Q: The target is an endonuclease from Fusobacterium, possibly a single domain of it: MLYKICGSCGNKIKHDEICSCRKKRGRGYDRENRNKVNAKFYNSREWKRMTALCKLRANGLDLYELEINKKIVKGSLTHHIEELENNRGRALDINNLIWVGDRTHALIHAEYEKSSEAKEKMQEILFKIIKKYTYGGDKKSFG

The starting nanobody, numbered sequentially like the target, is: QVQLQESGGGLVQPGGSLRLSCAASGTIARRLQMGWYRQAPGKERELVASILKGGVTLYAESVEGRFTISRDNVKNTLYLQMNSLKPEDTAMYYCRDFTTDSWGQGTQVTVSS

A model of the two together, with the target as the first chain:
């Protein structure tokens, strides 16, 4: 496979290219260093293992479509609710990860870019959604 | 409603070993992710190792090959075997259950030359 997921926007890009969202931002040295670190992370075994867990928690479904639009839609990728660049300490925290489809991911990215207020509102929505699905696994014990 | 209690910390020389334990009280039928964090003086708390549903393990690059996380589901206990300890491993170590977002009070590990 000759593509990867952009660490900042989640778009598919060729493995040796810088995503267009990053070419327009920051200083070249800092941007290139972040791109190398992000690429290593998204290619890591740890990330693949976490994304498999997020898919399992969601039973394969886009959780935003299910909870917000009441639609059954297959998910395809895992999104960092707090972005990797802004909180690497939560990079492998299941409470910071949500399984969504490509269209939902694009919607989330668009809201994040509108304003800090729009981003915070979207993040609150996403955190509420995953909290429902994280605790749901404990209810088998009836307590 | 999960209570976590760490133990096994202490003072050790460089190159030594320690085994941390985290006893979990309360019933959790499914634990998606548990882990060990550490916080050194003047630094932010960081994930050291994590174990996922099904026994899949994750490690920070700084500890891979030296630390081993494991879980005993019968005893409801999470372990961290720490080998080849270095002074930079000195920190307060915390157990976390991600499902309930519960934390222990921590156990101190000090590696002193």
């Amino acid at each position: 496979m000759l593509y990867k997921i952009c660490g900042s926007c989640g778009n598919k890009i060729k493995h040796d290219e810088i995503c267009s969202c990053r070419k327009k931002r920051g200083r070249g040295y800092d941007r290139e260093n972040r791109n190398k670190v992000n690429a290593k992370f998204y290619n890591s075994r740890e990330w693949k293992r976490m994304t498999a867990l997020c898919k399992l928690r969601a039973n394969g479904l886009d959780l935003y479509e299910l909870e917000i639009n009441k639609k059954i839609v297959k998910g395809s990728l895992t999104h960092h609710i707090e972005e990797l660049e802004n909180n690497r300490g939560r990079a492998l925290d299941i409470n910071n990860l949500i399984w969504v489809g490509d269209r939902t991911h694009a919607l989330i990215h668009a809201e994040y870019e509108k304003s800090s207020e729009a981003k915070e509102k979207m993040q609150e929505i996403l955190f509420k959604i995953i909290k429902k699905y994280t605790y749901g696994g404990d209810k088998k014990s009836f307590g | 409603q999960v209570q976590l209690q760490e133990s096994g910390g202490g003072l050790v020389q460089p190159g030594g070993s320690l085994r941390l334990s985290c006893a979990a009280s309360g019933t959790i039928a499914r634990r998606l992710q548990m882990g060990w964090y550490r916080q050194a003086p003047g630094k932010e708390r960081e994930l050291v190792a994590s174990i996922l549903k099904g026994g899949v393990t994750l490690y920070a690059e700084s500890v891979e090959g030296r630390f081993t996380i494991s879980r005993d589901n019968v005893k409801n206990t999470l372990y961290l075997q720490m080998n080849s300890l270095k002074p930079e491993d000195t920190a307060m170590y915390y157990c976390r259950d991600f499902t309930t977002d519960s934390w222990g009070q921590g156990t101190q590990v000090t590696v002193s030359s």

A: All structures and outcomes here are computed by a prediction model rather than measured.

Q: The first trial combines p.Val56Ser, p.Phe98Tyr and p.Thr99Asp. Val56 in CDR2 packs on target Arg49. In CDR3, Phe98 rests on target Asp93 with a backbone hydrogen bond to Asn95, while Thr99 touches target Thr134. What happens?

A: The combination is predicted to be harmful, and no reliable pose emerges. Serine may cover the arginine's hydrocarbon stem less well than valine, but no mutation is isolated.

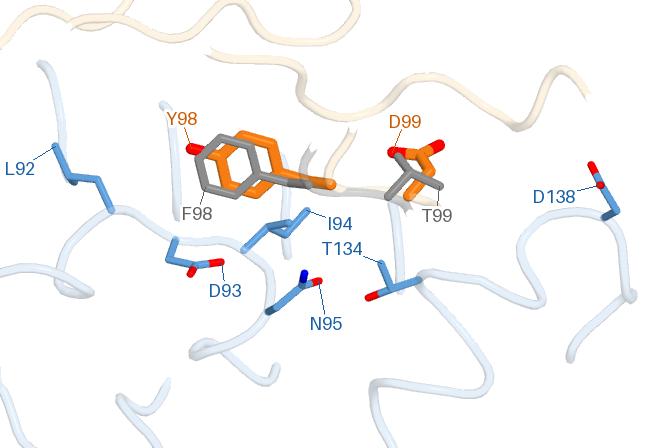
Mutations p.Phe98Tyr and p.Thr99Asp near target Asp93, Asn95 and Thr134, with old side chains gray, new ones orange and target residues blue. The close-ups each come from a single predicted structure, whose polar contacts are dashed; the description keeps to bonds found in a majority of the models.

Q: What about p.Ala29Thr, at a CDR1 position with no steady target contact?

A: The calculation strongly disfavors it, leaving the pose uncertain. The contacts do not explain why.

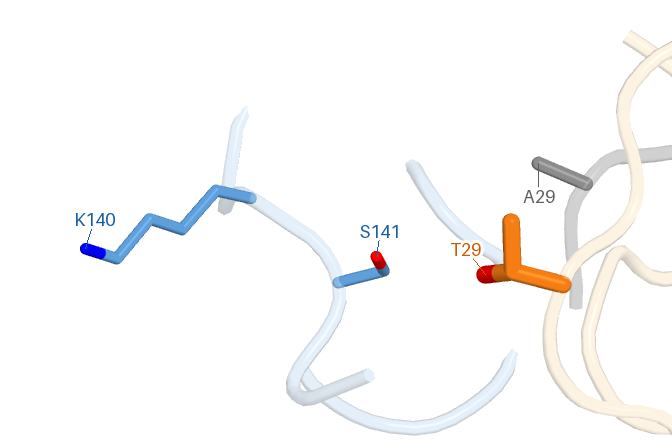
Mutation p.Ala29Thr with target Lys140 and Ser141.

Q: Next is p.Thr57Leu in CDR2, where threonine's backbone hydrogen-bonds to target Arg49.

A: It is far inferior by the score, with no dependable pose. Leucine has the same backbone groups, so threonine may help by holding the strand in shape.

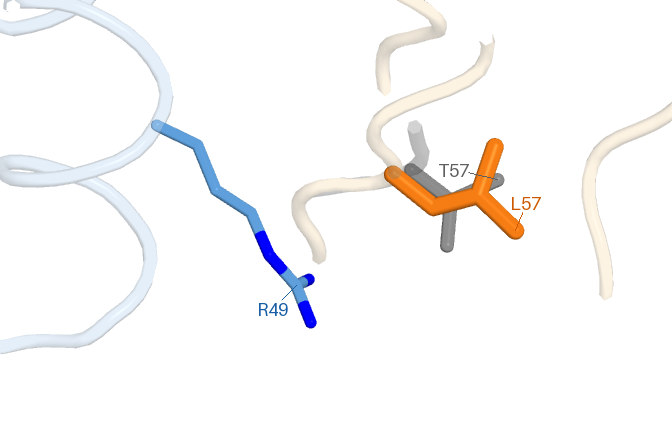
Mutation p.Thr57Leu overlaid on the earlier pose beside target Arg49.

Q: Suppose p.Thr57Leu comes with p.Arg30Asn and p.Val56Thr. Arg30 in CDR1 grazes target Asp138, and binder positions 56 and 57 meet target Arg49.

A: This is predicted to be very harmful, and the pose is unresolved. Since p.Thr57Leu does similar damage alone, little can be inferred about its companions.

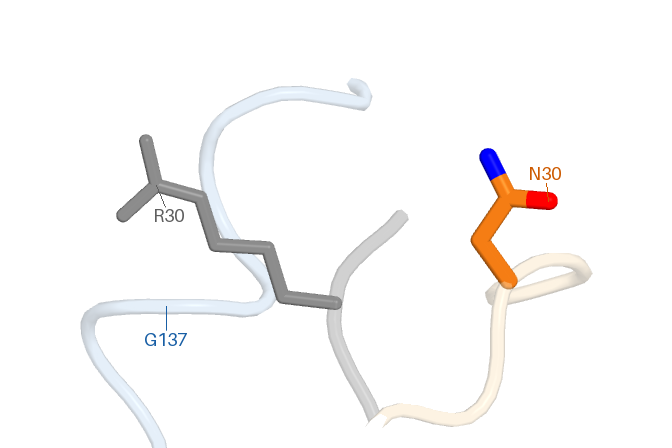
Mutation p.Arg30Asn overlaid on the earlier pose near target Gly137.

Q: And p.Arg30Asn with p.Phe98Tyr and p.Thr99Asp? The old residues lie by target Asp138, Asp93 and Asn95, and Thr134, respectively.

A: The calculation strongly favors this set, which becomes the current lead. Tyr98 keeps phenylalanine's contacts and adds target Ile94, while Asp99 touches target Thr134 and Tyr135. Asn30 has no steady partner, and binder Leu32 loses target Ile94. Broader CDR3 packing may help, but the first trial shares both CDR3 mutations, so keeping Val56 or replacing Arg30 probably matters too.

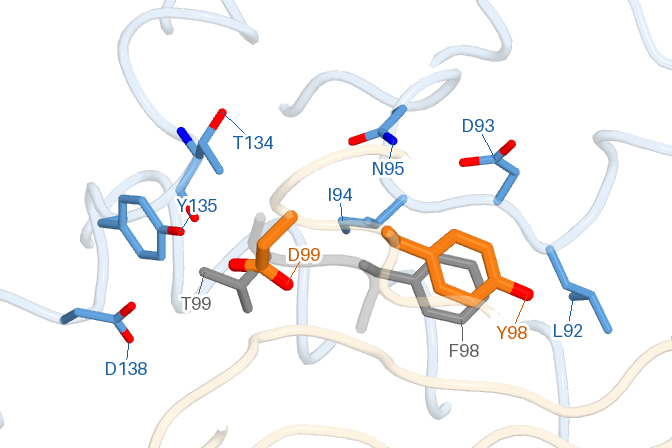
Mutations p.Phe98Tyr and p.Thr99Asp with target Asp93, Ile94, Asn95, Thr134 and Tyr135.

Q: That lead now receives p.Leu52Val, p.Tyr59His and p.Arg96Gly. In CDR2, Leu52 packs on target Arg49, Met50 and Leu53, and Tyr59 brushes target Glu46. Arg96 in CDR3 forms a salt bridge with target Asp93, near the like-charged Arg90.

A: The variant is much inferior by the score and cannot be placed confidently. Valine has less reach and glycine cannot form a salt bridge, so either could be responsible.

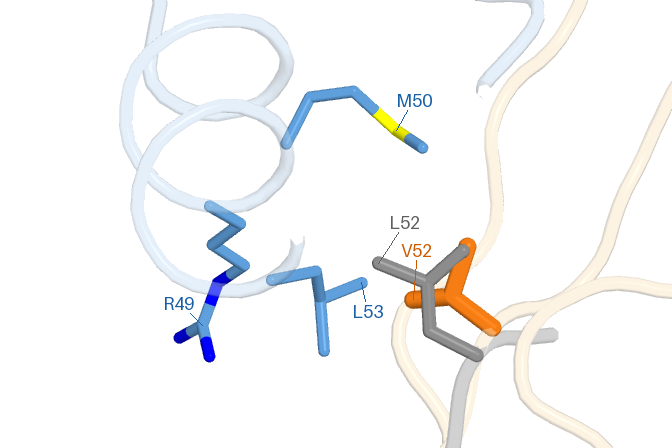
Mutation p.Leu52Val with target Arg49, Met50 and Leu53.

Q: How does p.Leu32Arg fare? This CDR1 leucine lies against target Leu53 and Arg57.

A: It is heavily disfavored by the calculation. The pose shifts, and Arg32 hydrogen-bonds to target Asn95. Binder Gln33 loses target Met50, and binder Leu52 loses target Leu53. A positive charge probably suits neither the greasy leucine nor the arginine it would face.

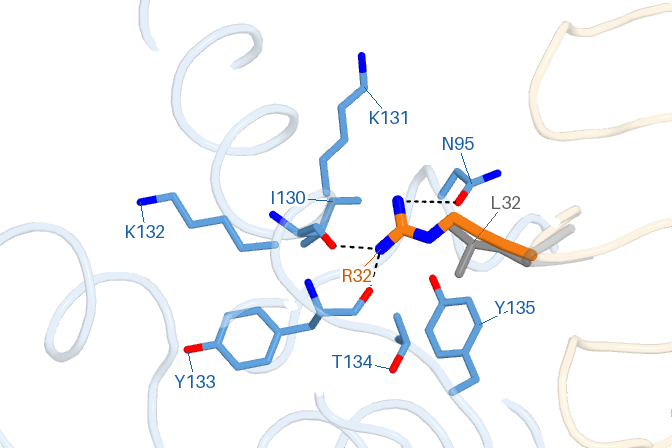
Mutation p.Leu32Arg, with the binders superimposed, near target Asn95, Tyr133, Thr134 and Tyr135.

Q: Next door is p.Gln33Met. Glutamine packs on target Met50 and Ile94 and hydrogen-bonds to the backbone of target Leu92 and Ile94.

A: The swap is predicted to be severely harmful, with no trustworthy pose. Methionine is similar in length but lacks the amide, which suggests those hydrogen bonds are important.

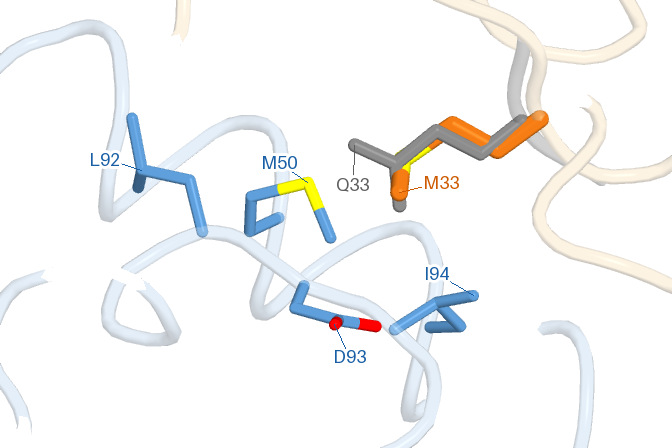
Mutation p.Gln33Met overlaid on the earlier pose among target Met50, Leu92, Asp93 and Ile94.

Q: Consider p.Leu32Pro, p.Tyr98Ser and p.Asp99His. Leu32 meets target Leu53 and Arg57, Tyr98 meets target Asp93, Ile94 and Asn95, and Asp99 meets target Thr134 and Tyr135.

A: By the score, the trio is far inferior, and its placement is uncertain. Proline restricts the backbone, serine removes a ring and histidine removes a negative charge; any could contribute.

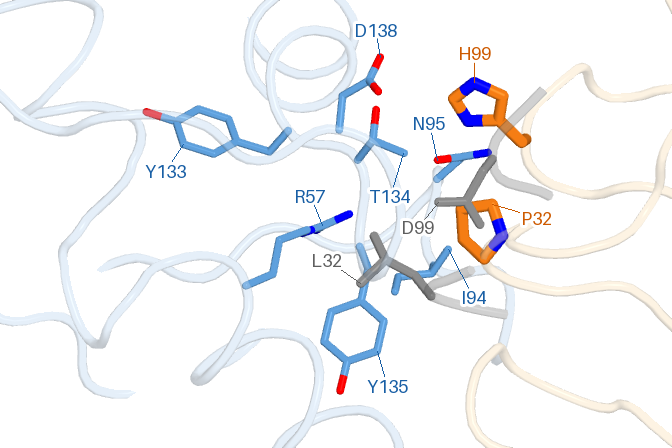
Mutations p.Asp99His and p.Leu32Pro with target Arg57, Ile94, Thr134 and Tyr135.

Q: What of p.Asn30Asp, p.Leu52Thr and p.Asp99Gln? Asn30 has no steady contact, Leu52 covers target Arg49, Met50 and Leu53, and Asp99 touches target Thr134 and Tyr135.

A: Together they are strongly disfavored by the calculation, which settles on no pose. A smaller, polar threonine plausibly fits that hydrophobic patch poorly, though the effects cannot be separated.

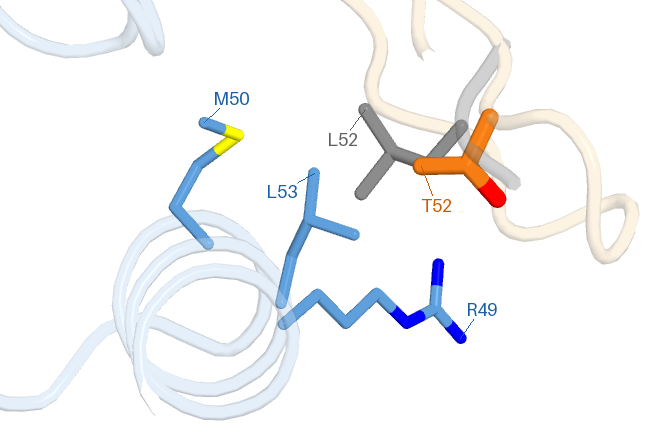
Mutation p.Leu52Thr overlaid on the earlier pose against target Arg49, Met50 and Leu53.

Q: Then come p.Tyr59Trp, p.Tyr98Gly and p.Asp99Asn. Tyr59 skims target Glu46, Tyr98 lies along target Asp93 to Asn95, and Asp99 sits by target Thr134 and Tyr135.

A: These are predicted to be very harmful, again without a credible pose. Glycine removes the ring and may loosen CDR3, but the other mutations could share the blame.

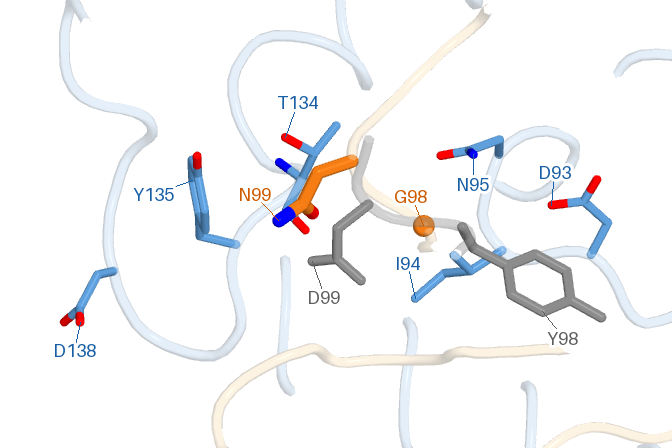
Mutations p.Asp99Asn and p.Tyr98Gly with target Asp93, Ile94, Asn95, Thr134 and Tyr135.

Q: What does p.Tyr98Asp do alone, replacing the ring that rests on target Asp93 and Ile94?

A: The calculation disfavors it sharply and yields no firm pose. Aspartate probably sacrifices packing while bringing a negative charge close to target Asp93.

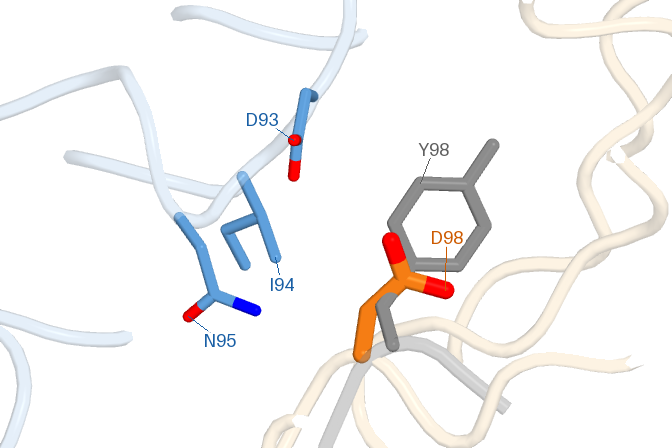
Mutation p.Tyr98Asp with target Asp93, Ile94 and Asn95.

Q: In CDR2, binder Lys53 only grazes target Leu53 and Leu56. What follows from p.Lys53Leu?

A: It is predicted to be helpful and joins the current lead. The new leucine touches the same pair just as lightly, while binder Leu32 gains target Phe142. An uncharged side chain may suit these hydrophobic surroundings better, although the direct contacts explain little.

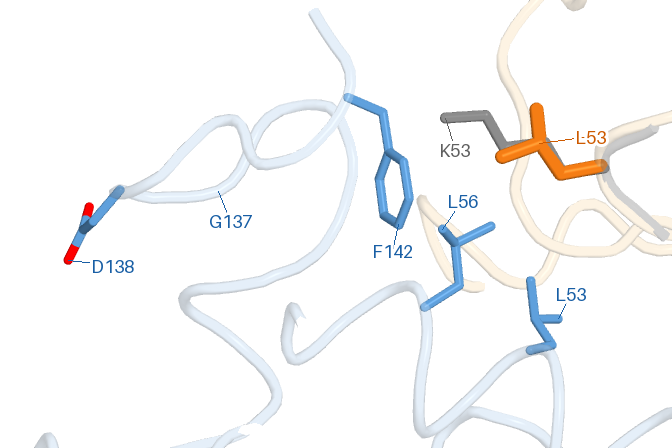
Mutation p.Lys53Leu with target Leu53, Leu56 and Phe142.

Q: In this lead, Asp99 packs on target Tyr135 and hydrogen-bonds to its backbone. How about p.Asp99Ser?

A: That variant proves far inferior by the score. Serine bonds to the backbone of target Thr134 instead, and the pose moves. Binder Leu32 loses target Phe142, and binder Gln33 loses target Met50. Aspartate's reach and charge may help keep the interface aligned.

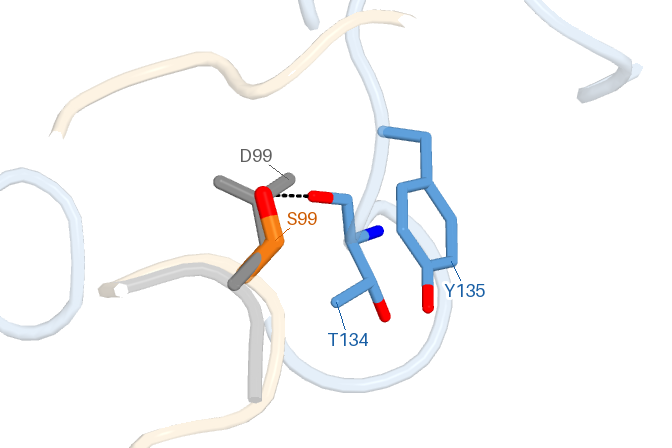
Mutation p.Asp99Ser with target Thr134 and Tyr135.

Q: Take p.Asn30Ser, p.Leu53Ile and p.Asp99Arg. Asn30 now packs on target Tyr135, which Asp99 also holds, and binder Leu53 brushes target Leu53 and Leu56.

A: The set is predicted to be highly harmful, with no convincing pose. Arginine cannot accept a hydrogen bond as aspartate does, a plausible but unisolated cause.

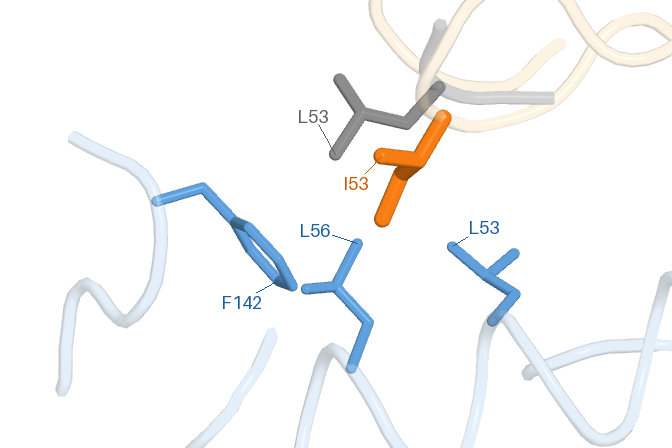
Mutation p.Leu53Ile overlaid on the earlier pose near target Leu53, Leu56 and Phe142.

Q: And p.Leu32Phe, where leucine packs on target Leu53, Arg57 and Phe142?

A: It is disfavored by the calculation. Phenylalanine keeps target Leu53 and Arg57 and reaches Ile94 and Tyr135, but loses Phe142. Leucine's shape seems to fit better despite touching fewer residues.

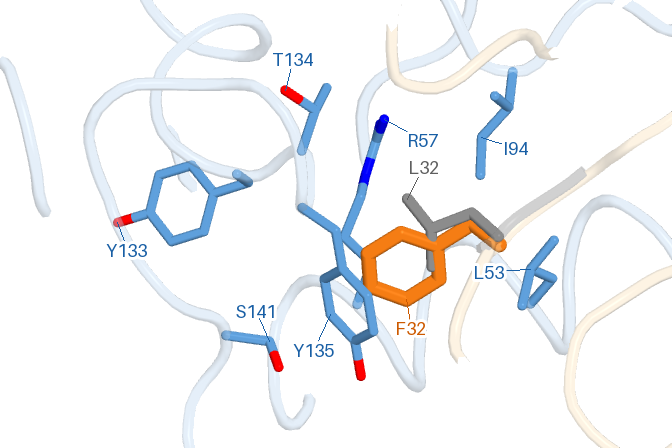
Mutation p.Leu32Phe with target Leu53, Arg57, Ile94 and Tyr135.

Q: Which design is best overall?

A: The one carrying p.Arg30Asn, p.Lys53Leu, p.Phe98Tyr and p.Thr99Asp is far superior to the start by the score, with a confidently modelled interface. Its sequence is: QVQLQESGGGLVQPGGSLRLSCAASGTIANRLQMGWYRQAPGKERELVASILLGGVTLYAESVEGRFTISRDNVKNTLYLQMNSLKPEDTAMYYCRDYDTDSWGQGTQVTVSS

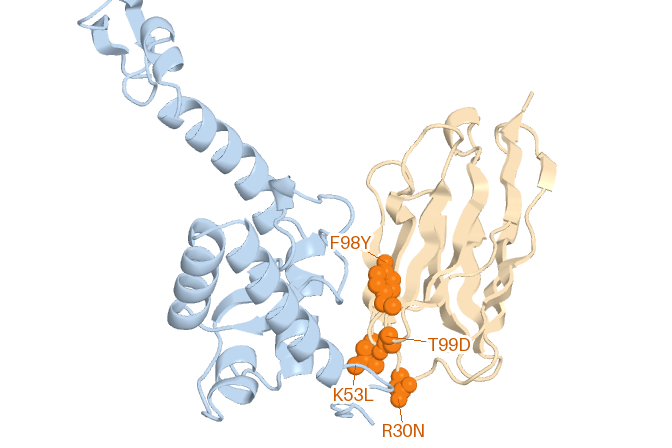
The whole final complex, with the target pale blue, the binder pale orange and the mutated side chains as orange spheres.

Q: What does this target want from a binder?

A: Against the target's helical face around Arg49, Met50 and Leu53, the predictions favor hydrophobic side chains: binder Leu32, Leu52, Val56 and Leu58, with Leu53 at the edge and Thr57 supplying a backbone hydrogen bond. Along the target loop from Leu92 to Asn95, they favor Gln33's amide, an aromatic ring at binder position 98 and Arg96's salt bridge. At target Tyr135, they favor Asp99 as a hydrogen-bond acceptor. Support for binder positions 52, 56 and 96 comes only from contacts and combined mutations, and Leu58 is untested.

The predictions argue against positive charge or a ring at binder position 32, losing the amide at 33, aspartate at 98, serine at 99, and the seemingly mild p.Ala29Thr and p.Thr57Leu.